# Designing an antibody Fv against a Nocardia nova TY-Chap domain

The target is the TY-Chap N-terminal domain-containing protein from Nocardia nova.

Target sequence: MDEVVALVRRTLAATTGDGDDVAVLTAGAGFVQWLGYPDAVQIEITHPALAQRKSWWRRSSPPNPLREAKIAALTDLGFTQGPVNYGREISTTELDWDQIAAIIASVLDRVLDVRDADSISIETF

Starting design, each chain numbered sequentially: VH: DVQLQESGPSLVKPSQTLSLTCSVTGDSVTSDQWSWIRKFPGNRLEYMGYVLSDGKTFYNPSLKSRISITRDTSKNQYYLDLNSVTTEDTATYYCANLARNYWGQGTLVTVSA VL: DIVLTQSPATLSVTPGNSVSLSCRASQSISFLFHWYQQKSHESPRLLIKAVSRLASGIPSRFSGSGSGTDFTLSINSVETEDFGMYFCQQYSNQLYTFGGGTKLEIK

Predicted starting complex, target first:
């Protein structure tokens, strides 16, 4: 976890200044991505387990404990469903960069099931 | 300043393997991701695949059975191998780092008997 | 796979006029959407990143907008150096895809 937090913190630093301003962290079938600003970050998450399965005769899927657990983790971490992905926008007036990094690392752990930093592929641009 | 330069044959026969080299100066092939992209006659672009800083590769599914991207960190180069080519693989091939907006000049490879 | 469909295929314009180029995605995509310009005998050049952010060195007459499946590149008061190919590009599920391109040419 400390290595994942440190990796996220370095990636935030690289994408919230004068250089790059987009990051994509991929782990398995899921990803965390963000759009960086000098004083904020707009974070989005997706994982196949978040998808709803629909029956042809039902408007909503039956309960799925794995999906519900990941949604509960996202809700606990302050994320809400957006038009495409779950997301959260965080200002540095609300949380500092270390706290933001800890939140993103918690998403990687609890939603993307990341156990070590070597399992994360990082792209910035 | 970062520079990317493609090298390899300009003519390849059908059924052979197309092999290209991208030489990178001013940055390390172990930092960031490094891509191959091709432009067909008629100006259509196709993203072929990339290699990440940790050596993992990702390929366009349309090419997955035929493509290999590798690197040599001691030479600071990365490579494209495209097996079993046909005339439909005739294109200008670019090495690139899309995140940094670095592109090679492109090299035309013609697949012809 | 996500398919990006650009329209029109060719757009003829008199310099000084403004134009809009369309890119439609086969399913909703997020903000990892970019526009590239390619002039004859040149490598592609990043024009707009993340839907609406101008790349370094790109004139302010270029702008991008859109969300979901519909994206637009606008050029306000086209200049002669703007003629060439324009491609939209997206990234999702570890895969980059390009649109088929729009050729901007002099009327």

All structures and binding effects here are computed predictions, and none has been measured.

## The loops facing target Asp20 and Val22

Trial 1. Is VH Asp54Asn with VL Leu32Ile a predicted upgrade over the starting design?

Result: Yes, an upgrade, and both mutations are kept. VH residue 54, in CDR-H2, shifts from grazing target Asp118 to grazing Ser121, so removing its charge may ease repulsion. In CDR-L1, Leu32 packed against target Val22, Val24 and Gln33, while isoleucine keeps only Val22. VL Phe31 gains target Val22, and VL Arg53 loses its hydrogen bond to target Tyr37. Neither mutation can be credited alone.

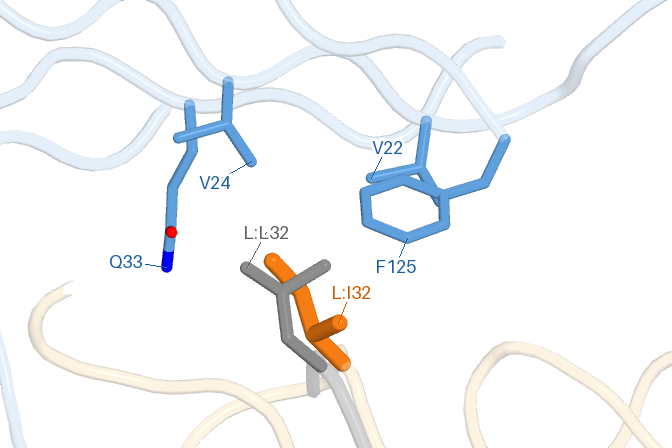
VL Leu32Ile is shown near target Val22, Val24 and Gln33, with the old side chain gray, the new one orange and target residues blue. Only one of the repeated predictions is pictured each time, with dashes for its possible hydrogen bonds; the text goes by what most predictions agree on, which may be fewer bonds.

Trial 2. What is the predicted verdict on VH Arg100Lys: tighter, looser or the same binding?

Result: Looser. This CDR-H3 arginine forms a salt bridge with target Asp20 and a hydrogen bond to the Thr124 backbone. Lysine holds no lasting contact, although VL His34 gains packing on target Phe125. Charge alone seems insufficient without arginine's longer reach and branched hydrogen-bonding tip.

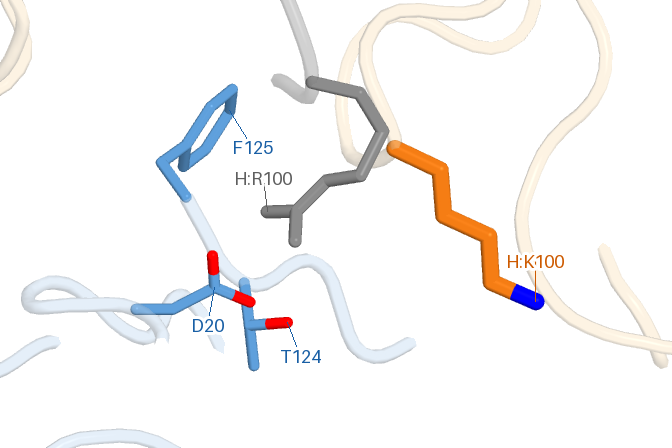
VH Arg100Lys is shown with target Asp20, Thr124 and Phe125.

## The surface around target Val24 and Glu123

Trial 3. Do VH Leu52Phe and VL Tyr91Val leave predicted binding intact?

Result: No, they impair it severely, and no reliable bound structure emerges. In the best design so far, VH Leu52 rests on target Glu123, while Tyr91 in CDR-L3 packs against target Val24 and hydrogen-bonds to Glu123. Phenylalanine may crowd the first site, or valine may underfill the second.

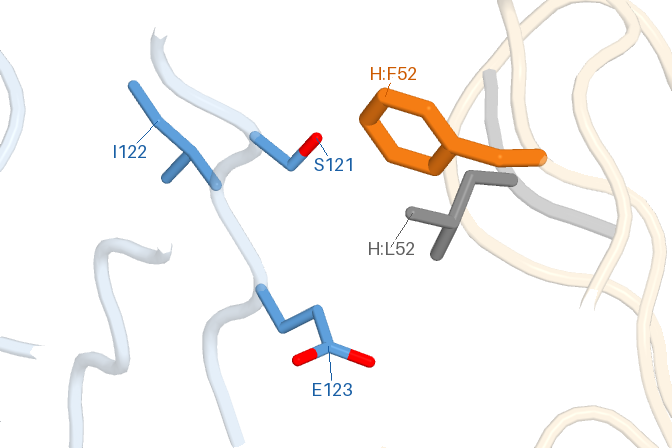
VH Leu52Phe, laid onto the earlier design's pose, is shown with target Ser121, Ile122 and Glu123.

Trial 4. Would VL Tyr91Asn be a gain or a loss for predicted binding?

Result: A loss. Tyrosine's packing and hydrogen bond give way to faint contact with target Val24, Phe31 and Glu123, and VL Phe31 loses target Val22. A short polar side chain probably cannot cover the nonpolar surface that a ring does.

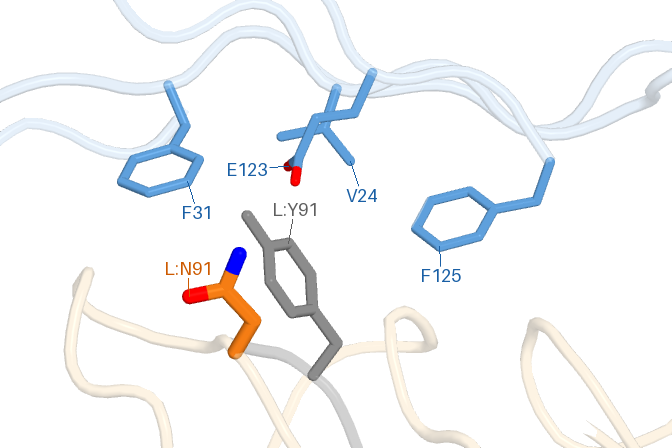
VL Tyr91Asn is shown with target Val24, Phe31 and Glu123.

Trial 5. Is VH Leu52Ile with VL Tyr91Trp a predicted upgrade over the best design so far?

Result: No, a large downgrade, with no dependable pose. Tryptophan may be too bulky for tyrosine's place by target Val24, or isoleucine's branching may spoil the fit on target Glu123. The pairing hides which matters.

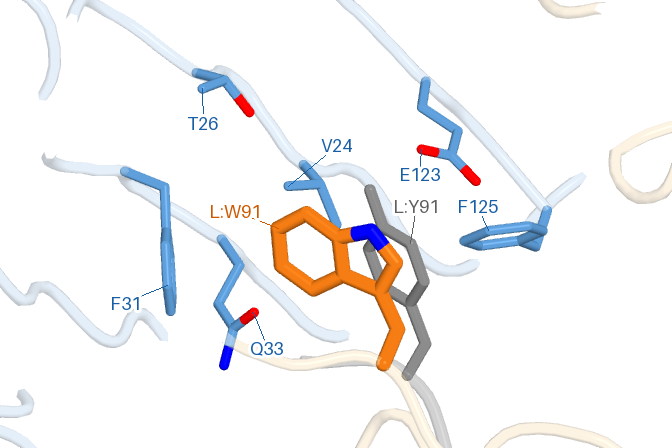
VL Tyr91Trp is shown with target Val24, Phe31, Gln33 and Glu123.

## The VL loops near target Phe31 and Glu44

Trial 6. Is binding predicted to be tighter, looser or the same with VL Phe31Leu?

Result: Much looser, and the binder cannot be placed with confidence. This CDR-L1 ring lies across target Val22, Gln33, Trp34, Leu35 and Glu44. Leucine is also hydrophobic, so what is missing is probably the broad, flat shape.

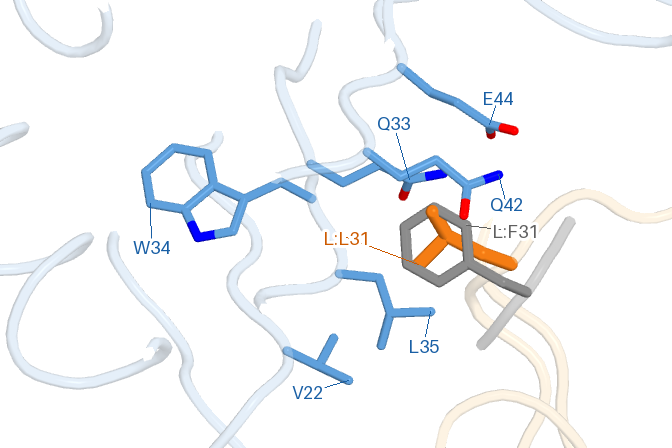
VL Phe31Leu is shown with target Val22, Gln33, Trp34, Leu35 and Glu44.

Trial 7. Does VL Asn93Ile leave predicted binding intact?

Result: No, it impairs binding. Either side chain at this CDR-L3 position only brushes target Phe31. VH Phe58 gains packing on target Gly28 and VL His34 on target Phe125, while VL Phe31 loses target Val22. These shifts do not clearly explain the decline.

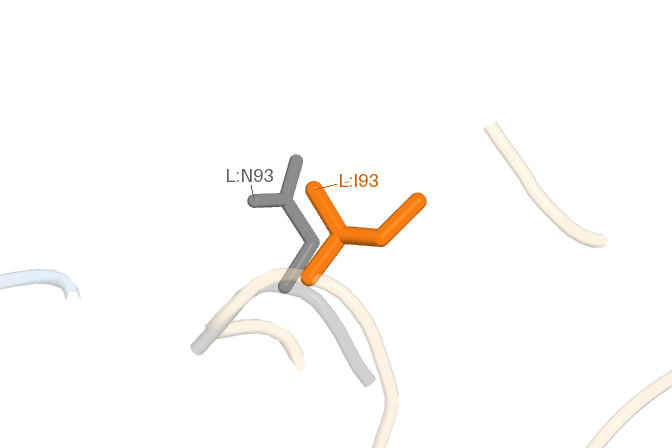
VL Asn93Ile is shown with the old binder laid onto the new pose and no target residue close enough to draw.

Trial 8. Would VH Leu52Gly with VL Ser30His be a predicted gain or loss?

Result: A large loss, leaving the pose uncertain. Glycine removes the side chain that rested on target Glu123. In CDR-L1, histidine puts a ring where a small hydroxyl hydrogen-bonded to target Glu44. Either could be responsible.

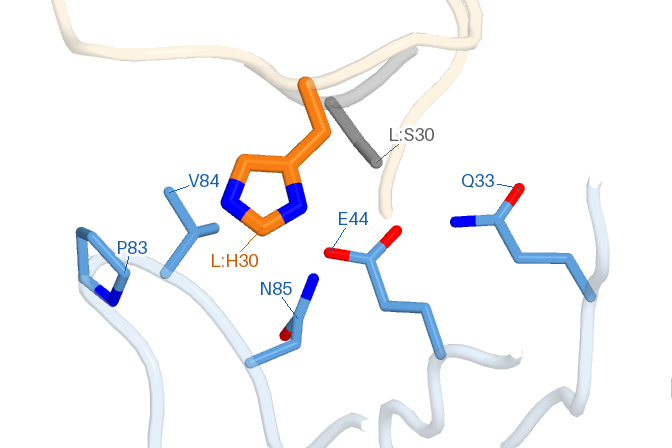
VL Ser30His is shown with target Gln33, Glu44, Val84 and Asn85.

Trial 9. Is VL Ser30Asn alone a predicted upgrade?

Result: No, a large downgrade, again without a trustworthy pose. Asparagine can donate hydrogen bonds too, so serine's bond to target Glu44 probably depends on its small size and exact geometry.

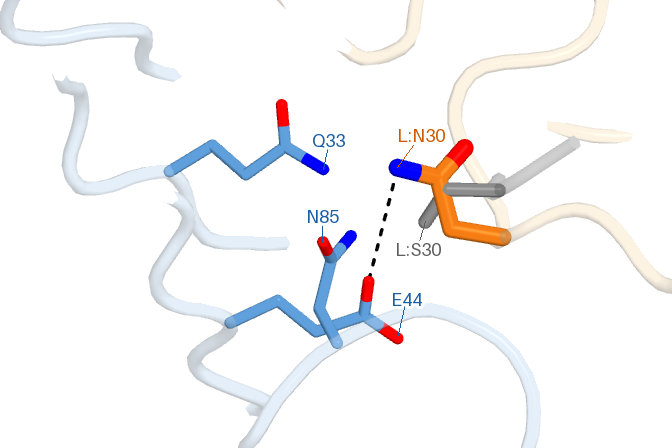
VL Ser30Asn is shown with target Gln33, Glu44 and Asn85.

## The CDR2 and CDR3 loops

Trial 10. What is the predicted verdict on VH Ser53Thr with VL Gln94Gly: tighter, looser or the same?

Result: Tighter, and both are carried forward. VH Ser53 had no stable contact, whereas threonine hydrogen-bonds to target Ser121, including through the backbone. VL Gln94 packed against target Thr26, and glycine merely grazes target Phe31. VH Leu52 and Phe58 now reach target Thr26, and Phe58 also meets target Phe31. Removing glutamine may let CDR-H2 settle closer, but the mutations are not tested separately.

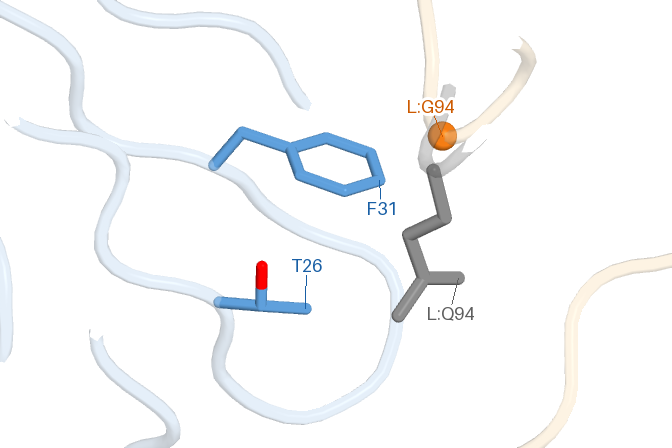
VL Gln94Gly is shown with target Thr26 and Phe31.

Trial 11. Does VH Leu98Phe leave predicted binding intact?

Result: Yes, and it improves it, so Phe98 stays. Neither residue at this CDR-H3 position makes lasting contact with the target, so contacts do not explain the gain. The ring might support the loop from within the antibody.

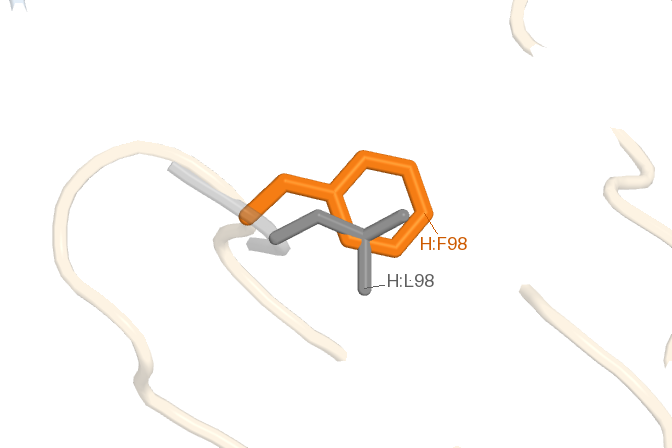
VH Leu98Phe is shown with no target residue close enough to draw.

Trial 12. Would VL Ala50Gly with VL Gly94Ser be a predicted gain or loss?

Result: A large loss, with no convincing bound arrangement. Ala50 in CDR-L2 lightly touched target Val22 and Leu35, and Gly94 lightly touched target Phe31. Losing the methyl group may loosen one loop, or adding serine may strain the other.

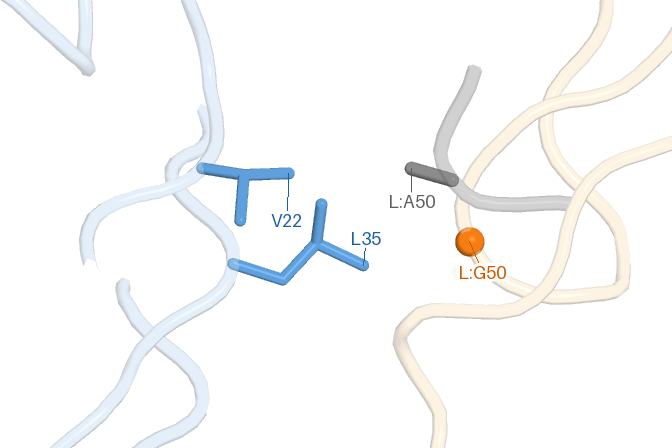
VL Ala50Gly is shown with target Val22 and Leu35.

## CDR-L1 and CDR-L3 around target Gln33

Trial 13. Is VL Ser30Gly with VL Phe31Leu a predicted upgrade over the best design so far?

Result: No, a large downgrade, and the pose is unresolved. The pair removes both the hydroxyl bonded to target Glu44 and the ring spanning target Gln33 to Leu35. Phe31Leu was already damaging alone, so glycine offers no rescue and its own effect is unknown.

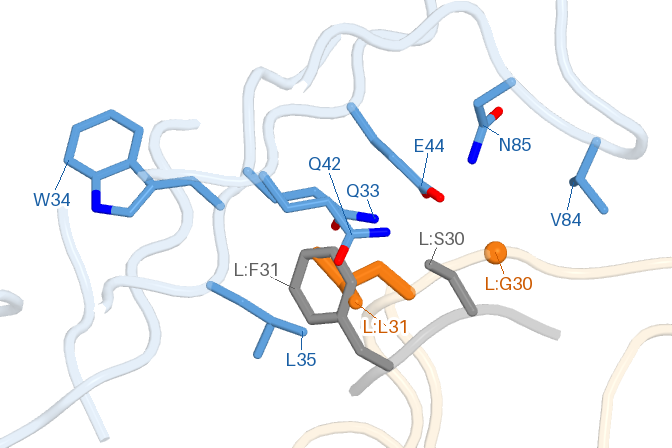
VL Ser30Gly and Phe31Leu are shown with target Gln33, Trp34, Leu35 and Glu44.

Trial 14. Is binding predicted to be tighter, looser or the same with VL Ile32Leu and VL Tyr91Phe?

Result: Tighter, and both are kept. Restoring leucine trades target Val22 for Val24 while retaining Gln33. VL Tyr91 no longer bonds to target Glu123 by this stage, and phenylalanine preserves its packing on target Val24 and Phe31, suggesting the hydroxyl is dispensable.

VL Ser30 gains packing on target Val84, and VL Arg53 a hydrogen bond to the target Asp21 backbone. Hydrogen bonds from VH Arg100 to target Thr124 and from VL Asn93 to target Thr46 are lost. The credit belongs to the pair.

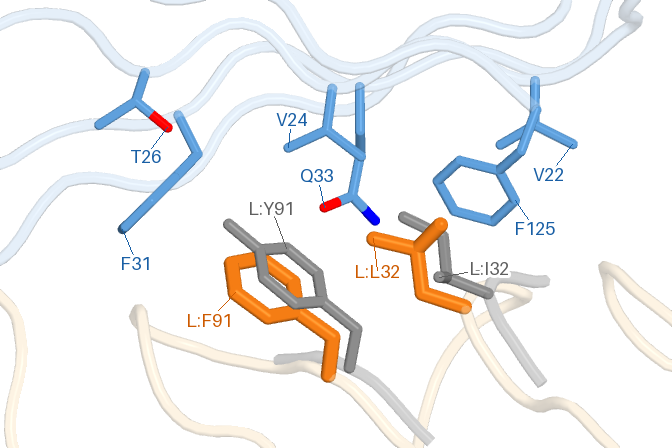
VL Ile32Leu and Tyr91Phe are shown with target Val22, Val24, Phe31 and Gln33.

Trial 15. Do VL Leu32Val and VL Asn93Asp leave predicted binding intact?

Result: No, they impair it severely. The shorter valine keeps target Val24 but loses Gln33. Aspartate, like asparagine, only skims target Phe31 and Thr46, but brings negative charge to an acidic target. The Val84 packing and Asp21 backbone bond gained in trial 14 disappear. Reduced packing, added charge or both could be the cause.

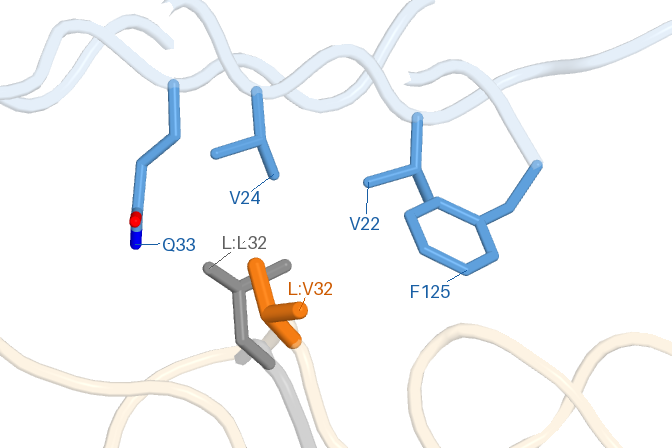
VL Leu32Val is shown with target Val22, Val24 and Gln33.

## What this target wants from a binder

The best design overall comes from trial 14. It has a confidently modelled interface and is predicted to bind far better than the start. It carries VH Ser53Thr, Asp54Asn and Leu98Phe, with VL Tyr91Phe and Gln94Gly.

Final design: VH: DVQLQESGPSLVKPSQTLSLTCSVTGDSVTSDQWSWIRKFPGNRLEYMGYVLTNGKTFYNPSLKSRISITRDTSKNQYYLDLNSVTTEDTATYYCANFARNYWGQGTLVTVSA VL: DIVLTQSPATLSVTPGNSVSLSCRASQSISFLFHWYQQKSHESPRLLIKAVSRLASGIPSRFSGSGSGTDFTLSINSVETEDFGMYFCQQFSNGLYTFGGGTKLEIK

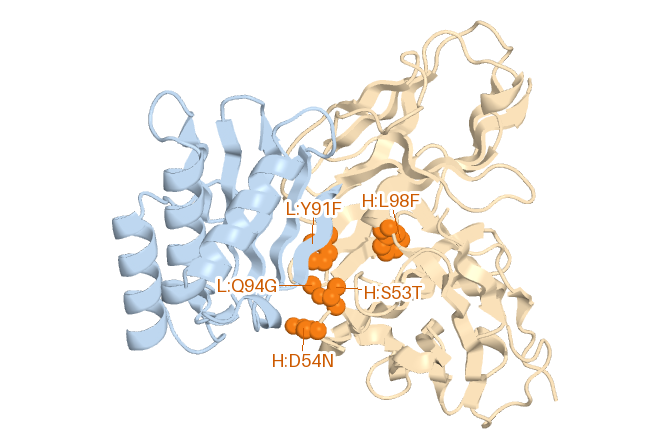
The final complex shows the target in pale blue, the binder in pale orange and side chains that differ from the start as orange spheres.

The predictions favor closely fitted hydrophobic packing: a flat ring at VL 31 over target Gln33 to Leu35, a phenyl ring at VL 91 against target Val24 and Phe31, and leucine or isoleucine at VL 32. VH Leu52 and Phe58 cover target Thr26, with glycine at VL 94 apparently leaving room. VH Phe98 is favored without steady target contact.

They also favor specific partners for the target's acids: arginine at VH 100 for Asp20 and serine at VL 30 for Glu44. VL Lys49 and Arg53 pair with target Asp21, and VL Tyr96 with target Glu123, though these were never varied. Neutral polar residues suit the CDR-H2 edge, where Thr53 hydrogen-bonds to target Ser121 and Asn54 to the Ser119 backbone.

The clearest things to avoid are lysine at VH 100 and, in VL, asparagine at 30 or 91, leucine at 31 and isoleucine at 93, each predicted to weaken binding on its own. The other unfavorable mutations appear only in pairs, so their individual costs remain unknown.